# Minibinder substitutions against a bacterial MutT/nudix family protein

Target, a bacterial MutT/nudix family protein: MPAGPAPGRVGVGVGVLVVHQGLVLLGRRLGAHGAGSWAAPGGALAFGEGLEACAARELHEETGLEARHYELGPYTSDVHAEAGRHDLTVFVVARGIVGTPARREPDRCEGWAWFPWDRWPQPLFAPLASLRAIGWRPGGA

Starting design, a 92-residue minibinder: MSGELRSKEEILREMRELAKEMEEAVEDAEKFTRAFLRFFSALIELNSKSFEEYFEKQMKAMDKYFELEEKVKKMSPEERKKLVEEAKKIAE

In silico complex, binder last:
Amino acid sequence: MPAGPAPGRVGVGVGVLVVHQGLVLLGRRLGAHGAGSWAAPGGALAFGEGLEACAARELHEETGLEARHYELGPYTSDVHAEAGRHDLTVFVVARGIVGTPARREPDRCEGWAWFPWDRWPQPLFAPLASLRAIGWRPGGA
Amino acid sequence: MSGELRSKEEILREMRELAKEMEEAVEDAEKFTRAFLRFFSALIELNSKSFEEYFEKQMKAMDKYFELEEKVKKMSPEERKKLVEEAKKIAE
Repeated sequence: MPAGPAPGRVGVGVGVLVVHQGLVLLGRRLGAHGAGSWAAPGGALAFGEGLEACAARELHEETGLEARHYELGPYTSDVHAEAGRHDLTVFVVARGIVGTPARREPDRCEGWAWFPWDRWPQPLFAPLASLRAIGWRPGGA
Repeated sequence: MSGELRSKEEILREMRELAKEMEEAVEDAEKFTRAFLRFFSALIELNSKSFEEYFEKQMKAMDKYFELEEKVKKMSPEERKKLVEEAKKIAE
């Protein structure tokens, strides 16, 4: 009998869309899944954590940046049968970037770079690819 | 699956459009700065020989975006007009 996917739990994560002057912050992933693909900063939602608090925490942990404003964006649901994963990703828009030398973390997550909203690098991490496919964009991007 | 650079014609067209946006925004520091940073990003792409080189340059330019933003936001309209003329020449 071929093994079907084990009953699993849907993971819940936050992707942080740092929007600055029409640009978005993306980095190329290292590590467990999606290595080599491009994603926004983000990570798993902790138990009891609010979505915007998660966005702020992940942004700071991964980039050293802070933002003055957070607002909820869309969400995506992504199934990766080969990896046995199903993730719900809530995107949170972050604006009003605060930070100077701390934003220089080029060797974390292989590095971070600004891209115009309409010129994202390839390949995209699945949640980000899904976000692009729905055609949504934040105001002022 | 790697990314791909736009043709030089496509990039130059966008840069000319952005230079026009900059010109129209010389009195609006926020709009001007936004258009300029997009112009700067396109210029990096124009001067790249491959997508990987473009990406490496964008990573290395991370701090430059903040430096340029601060500098350009503080420009007078007259200084912005000079920057527009330079942008137009580059985008020819």

The site on the target is mostly strands and loops. It offers nonpolar side chains such as L23, W38, P101, W112, W114, F115 and P116, alongside polar H20, Q21 and Q122 and positively charged R28 and R119. All structures and binding outcomes here are computed, and none comes from measurement. Each trial makes one or more substitutions in the current lead, the best binder design so far.

Trial 1. When F55K is applied, contact with the target should strengthen. The starting design has no reliable placement on the target, whereas the variant sets K55, in helix 3, against target W38 with a salt bridge to target E110. Lysine probably suits this spot because it combines a nonpolar stem with a charged tip, although it also lies near the like charge of target R28. F55K is carried forward.

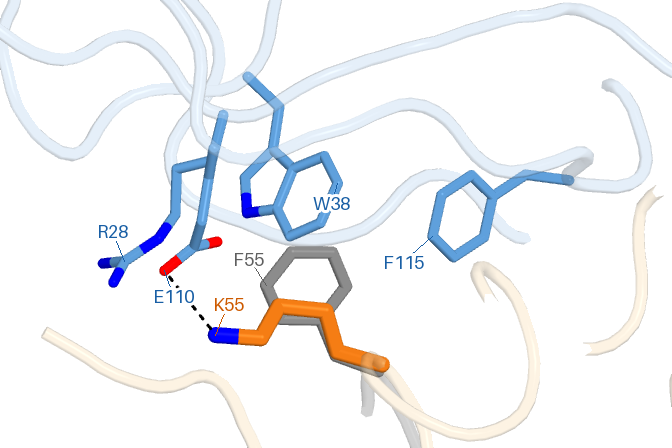
F55K beside target R28, W38, E110 and F115, with the old side chain gray, the new one orange and target residues blue. Each close-up shows one of several predicted models, with close polar atoms joined by dashes; the text counts only contacts that most of the models share.

Trial 2. Against the current lead, E69D is predicted to give a poorer binder. E69, in helix 3, packs against target H20 and Q21 and hydrogen bonds to both. With aspartate the binder cannot be placed reliably, perhaps because the shorter side chain fails to reach this pair.

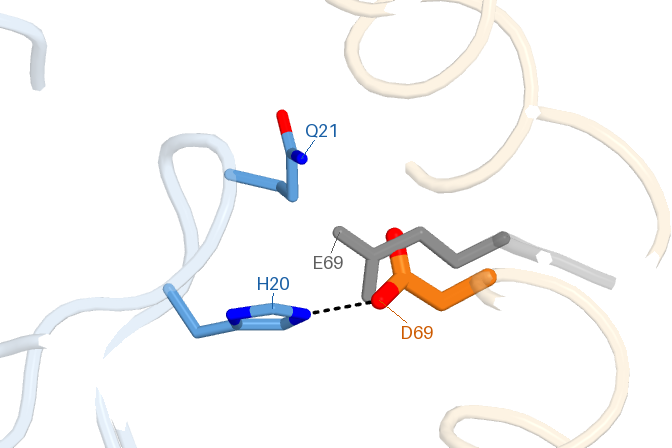
E69D with target H20 and Q21.

Trial 3. By the model's reckoning, the M62L variant is a stronger binder than the current lead. M62, in helix 3, lies against target P101, W112, A113 and W114, and leucine keeps all but A113. The contacts alone do not explain the gain, though a less flexible nonpolar side chain may cost less to hold in place. M62L joins F55K in the current lead.

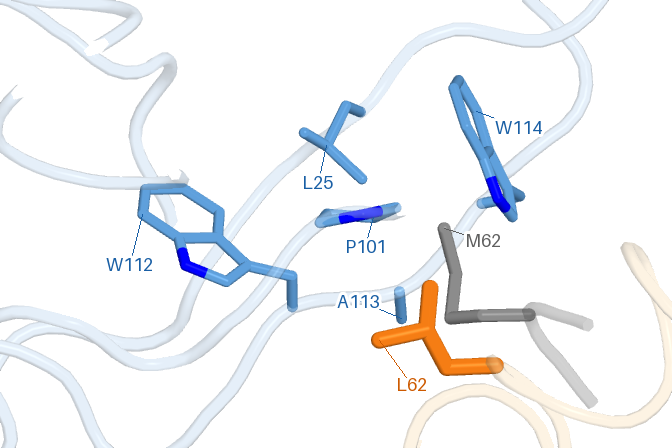
M62L with target L25, P101, W112, A113 and W114.

Trial 4. As a variant of the current lead, K55L+Y65R+F66I is predicted to bind far more weakly. In the current lead, K55 now rests on target W38 and P121 and hydrogen bonds to the backbone of target Q122. Further along helix 3, Y65 covers target L23 and W114, and F66 covers target T100, P101 and W114. The variant has no dependable bound arrangement. Stripping aromatic rings from this surface plausibly hurts, but the substitutions are not separated here.

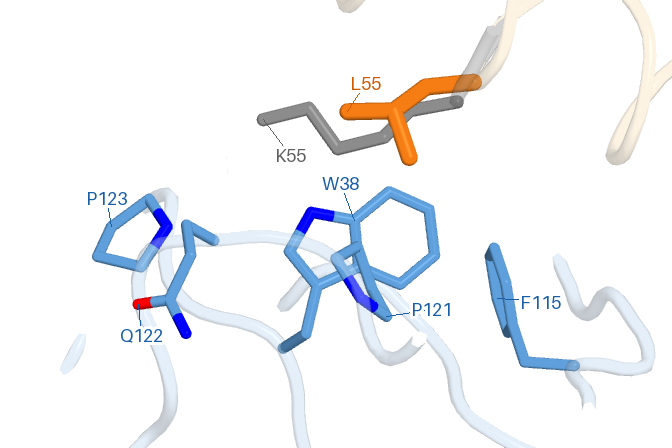
K55L with target W38, F115, P121, Q122 and P123.

Trial 5. With F66I alone in place, the binder is expected to underperform the current lead. Where phenylalanine packs against target T100, P101 and W114, isoleucine only grazes these residues and target G99. The shorter, branched side chain seems unable to fill the space the ring occupies.

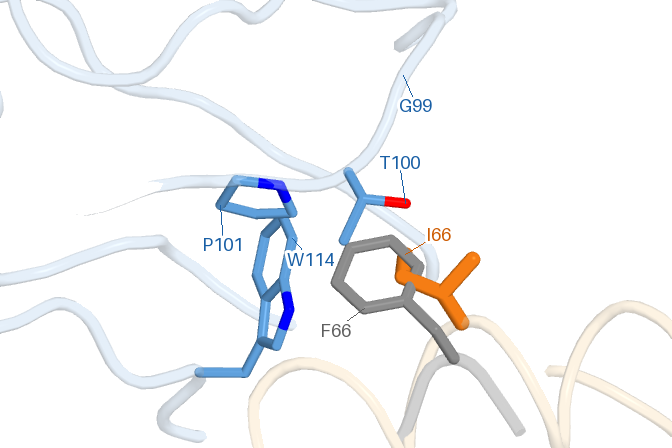
F66I with target G99, T100, P101 and W114.

Trial 6. When E45N is applied, contact with the target should weaken greatly. E45, in helix 2, forms a salt bridge with target R119, which neutral asparagine cannot reproduce. The variant has no reliable placement, suggesting that this charge pair helps anchor the binder.

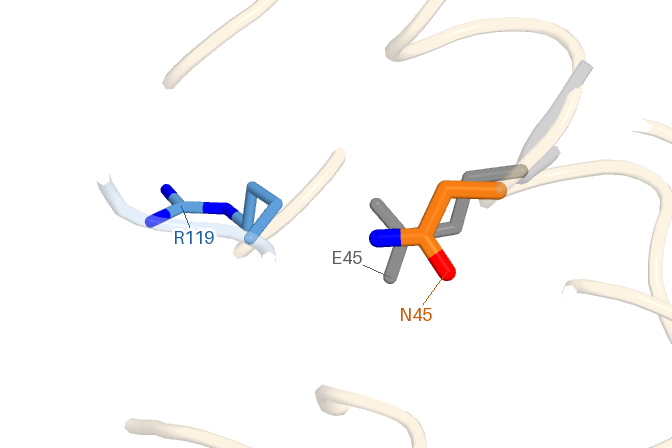
E45N with target R119.

Trial 7. Against the current lead, L37H+M59I+L62T is predicted to give a poorer binder. In helix 2, H37 keeps leucine's contact with target Q21, adds a hydrogen bond to its backbone and reaches target L23. In helix 3, I59 touches target A113 in place of target W38, E110 and G111, while T62 trades packing on target W112 for a bond to its backbone. Binder T33 and R34 also gain contacts with target Q21 and G22, respectively. Lost packing along helix 3 may outweigh these additions, but no single substitution can be blamed.

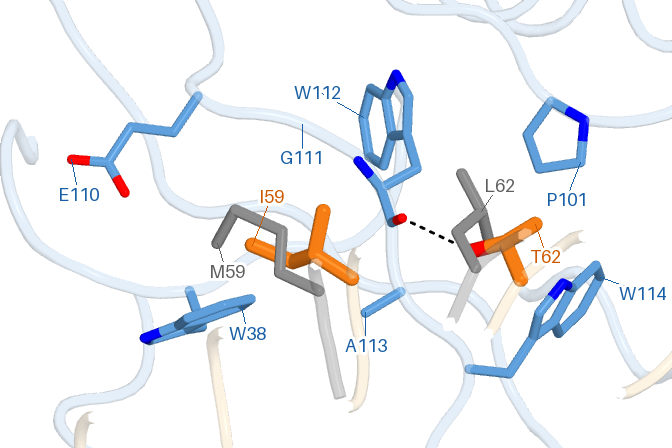
L62T and M59I with target W38, P101 and E110 through W114.

Trial 8. By the model's reckoning, the Q58M variant is about as good a binder as the current lead. Either side chain at this helix 3 position lies against target F115, so glutamine's amide appears dispensable. Binder E30 gains a hydrogen bond to target Q21 without evident benefit, and Q58 stays.

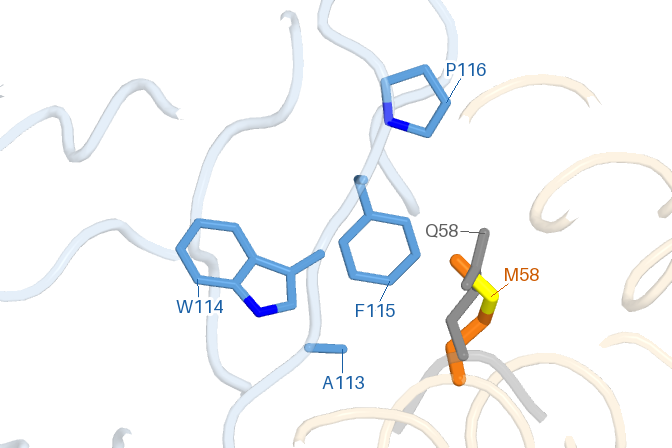
Q58M with target A113, W114, F115 and P116.

Trial 9. As a variant of the current lead, E30D is predicted to bind about equally well. Both acids at this helix 2 position only brush target Q21, so shortening the side chain probably has little to disturb. E30 is kept.

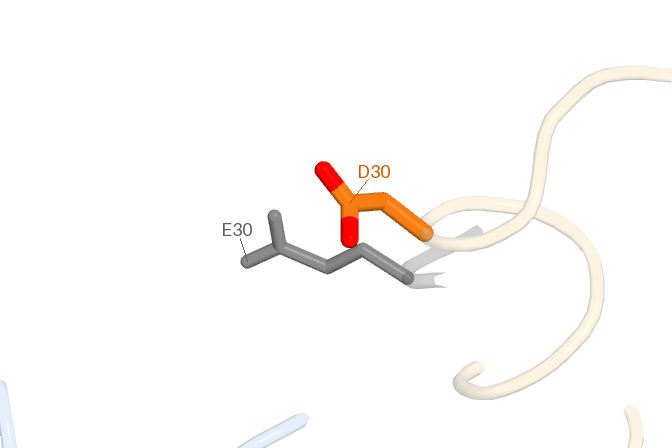
E30D, with no target residue close enough to be drawn.

Trial 10. With R6E in place, the binder is expected to underperform the current lead. R6, in a binder loop, packs against target R119 despite their like charges, while glutamate hardly reaches it. Binder E14 gains a salt bridge to target R119, but binder E4 loses its backbone hydrogen bond to that residue and binder R38 comes off target P116. The packing around R6 seems to matter more than relieving the repulsion.

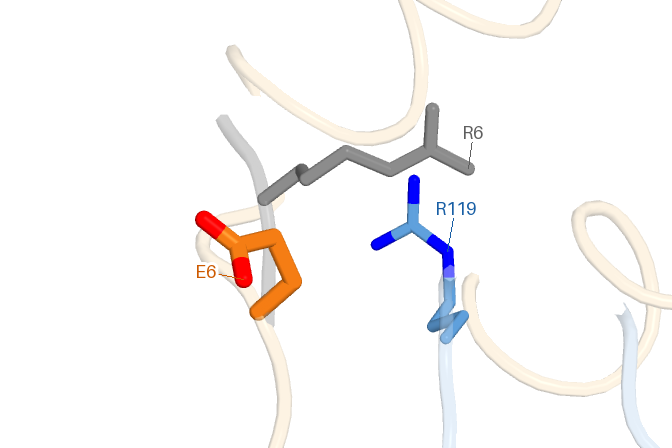
R6E with target R119.

Trial 11. When E4R+L5F+E69L is applied, contact with the target should weaken greatly. In the current lead, loop residue E4 makes a backbone hydrogen bond to target R119, L5 skims the same arginine, and E69 bonds to target H20 and Q21. The variant cannot be placed with confidence. Two separate regions change together, so the cause is unresolved.

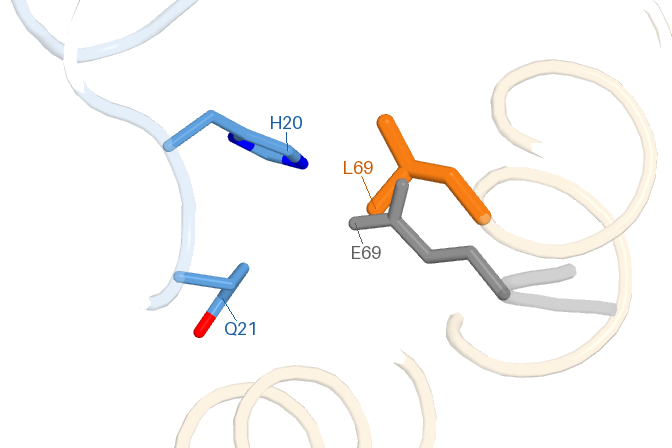
E69L with target H20 and Q21.

Trial 12. Against the current lead, R34Y is predicted to leave binding roughly unchanged. R34, in helix 2, rests on target Q21. Tyrosine keeps that contact, reaches target G22 and hydrogen bonds to the backbone of target A141, while binder M59 loses contact with target E110. These changes may offset one another, and R34 stays.

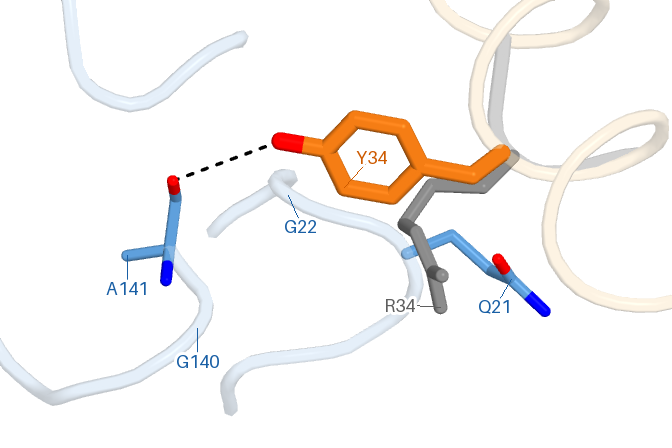
R34Y with target Q21, G22, G140 and A141.

Trial 13. By the model's reckoning, the E30K+F66I+E69K variant is a far weaker binder than the current lead. No reliable complex emerges. E30 has only a glancing contact with target Q21 to lose, but F66I is already unfavorable alone, and E69K replaces the acid that bonds to target H20 and Q21. The larger loss than in trial 5 suggests that one or both charge reversals add to the harm.

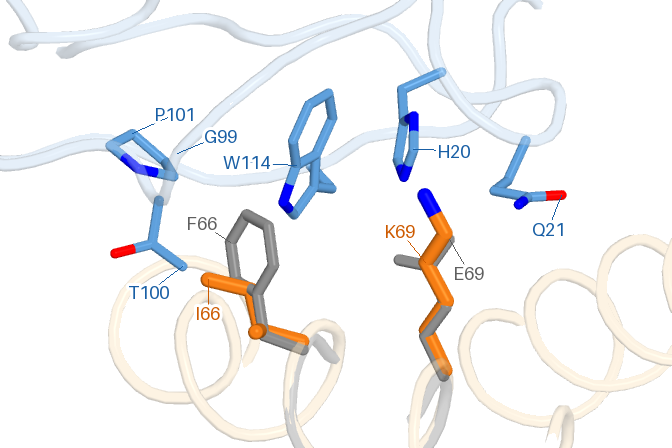
F66I and E69K, laid onto the earlier design's pose, with target H20, Q21, G99, T100, P101 and W114.

Trial 14. As a variant of the current lead, R6I+E45K+K55R is predicted to bind far more weakly. It has no dependable placement. E45K turns the salt bridge partner of target R119 into a like charge, a plausible cause given trial 6. However, R6I alters another contact with that arginine, and K55R changes the residue lying on target W38 and P121, so each may contribute.

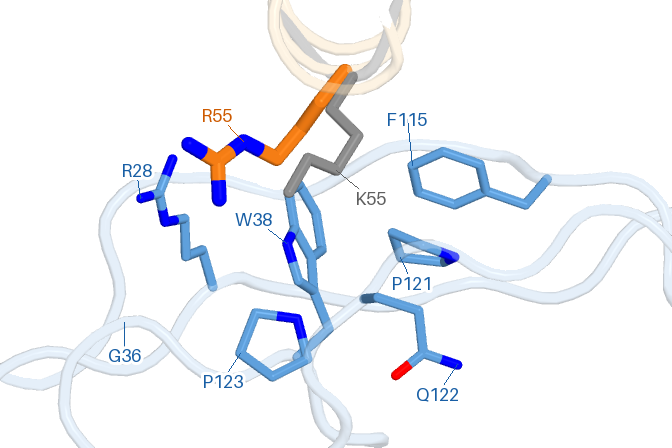
K55R, laid onto the earlier design's pose, with target residues including R28, W38, F115, P121 and Q122.

Trial 15. With Y65F in place, the binder is expected to underperform the current lead. Both rings pack against target L23 and W114, although binder M59 loses its contact with target E110 in the variant. The hydroxyl appears to matter, but the contacts do not show why.

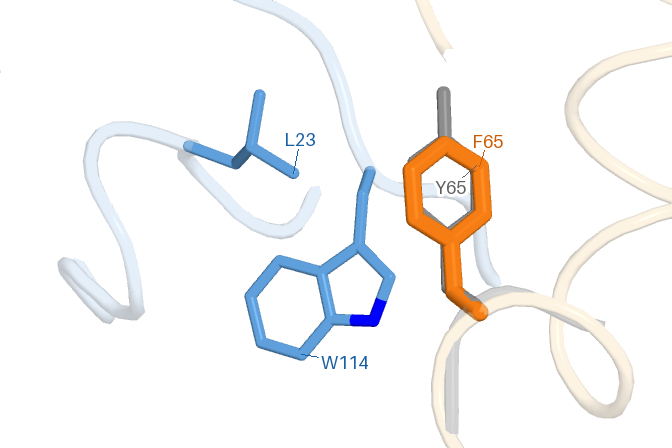
Y65F with target L23 and W114.

Trial 16. When T33N+R38L+E69Y is applied, contact with the target should strengthen greatly. In helix 2, N33 only brushes target Q21, as threonine does, while L38 extends arginine's contact with target P116 to target G22 and L23. Y69 lies against target H20 and Q21 without glutamate's hydrogen bonds. Elsewhere, binder E30 and the backbone of binder R34 gain hydrogen bonds to target Q21, and K55 reaches target F115. Binder M59 and L62 lose contact with target E110 and W114, respectively. Leucine plausibly suits its nonpolar patch, and a broad ring may compensate for the lost bonds at position 69, but neither effect is isolated. All three substitutions are carried forward.

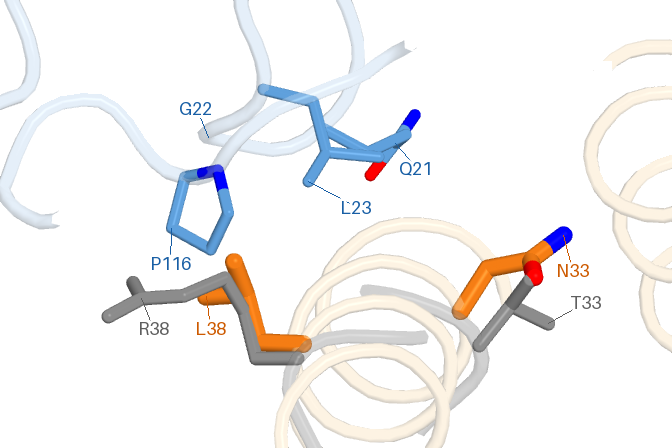
R38L and T33N with target Q21, G22, L23 and P116.

Trial 17. Against the current lead, Q58L is predicted to give a far poorer binder. Q58 lies against target F115, and with leucine the binder has no reliable placement. Since methionine is tolerated in trial 8, leucine's branching nearer the backbone is a likelier cause than lost polarity, although that trial uses an earlier lead. Q58 stays.

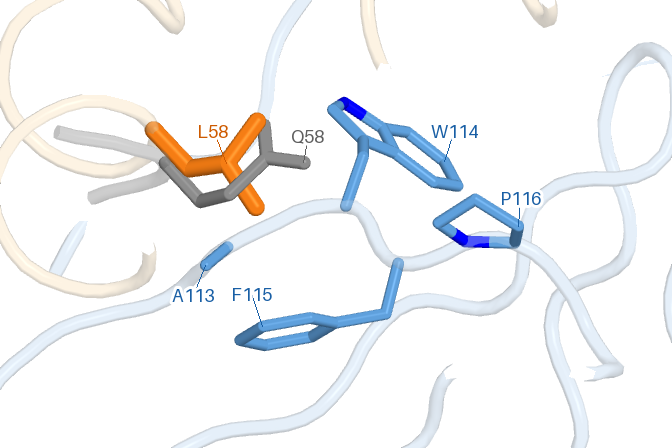
Q58L, laid onto the earlier design's pose, with target A113, W114, F115 and P116.

The best design overall comes from trial 16 and carries T33N+R38L+F55K+M62L+E69Y. It is predicted to bind far better than the start, with a confidently modelled interface.

Final design: MSGELRSKEEILREMRELAKEMEEAVEDAEKFNRAFLLFFSALIELNSKSFEEYKEKQMKALDKYFELYEKVKKMSPEERKKLVEEAKKIAE

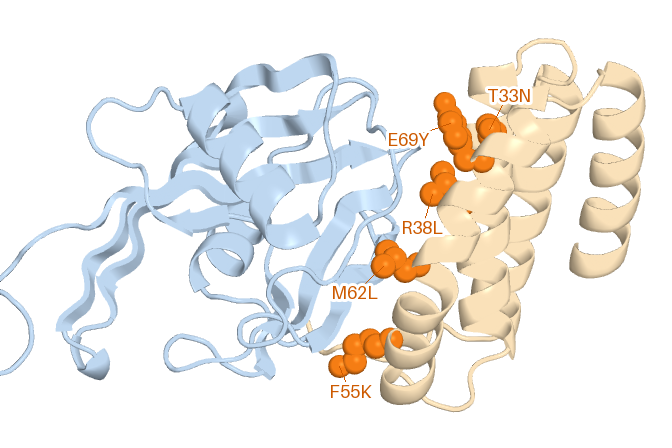
The final complex, with the target pale blue, the binder pale orange and side chains that differ from the start as orange spheres.

The predictions favor a binder whose helix 3 covers the target's aromatic residues and prolines. Lysine is preferred to phenylalanine at binder position 55, where it lies on target W38, F115 and P121 and bonds to the backbone of target Q122. Position 58 seems to need a slender side chain, such as glutamine or methionine, against target F115. Binder M59 and L62 supply nonpolar packing around target W38, P101 and W112. Aromatic residues complete this face, with Y65 on target L23 and W114, F66 on target G99 and T100, and Y69 on target H20 and Q21.

On helix 2, the predictions favor glutamate at position 45 opposite target R119, an arginine also engaged by binder R6 and the backbone of binder E4. Leucines at 37 and 38 cover the region around target L23, though support for L38 and Y69 comes only from their combination with N33. Positions 30 and 34 tolerate the single substitutions tried. The changes the predictions disfavor are removing the acid at 45, reversing the charge at 6, placing leucine at 58, dropping the hydroxyl at 65, replacing the ring at 66 with isoleucine and shortening 69 to aspartate.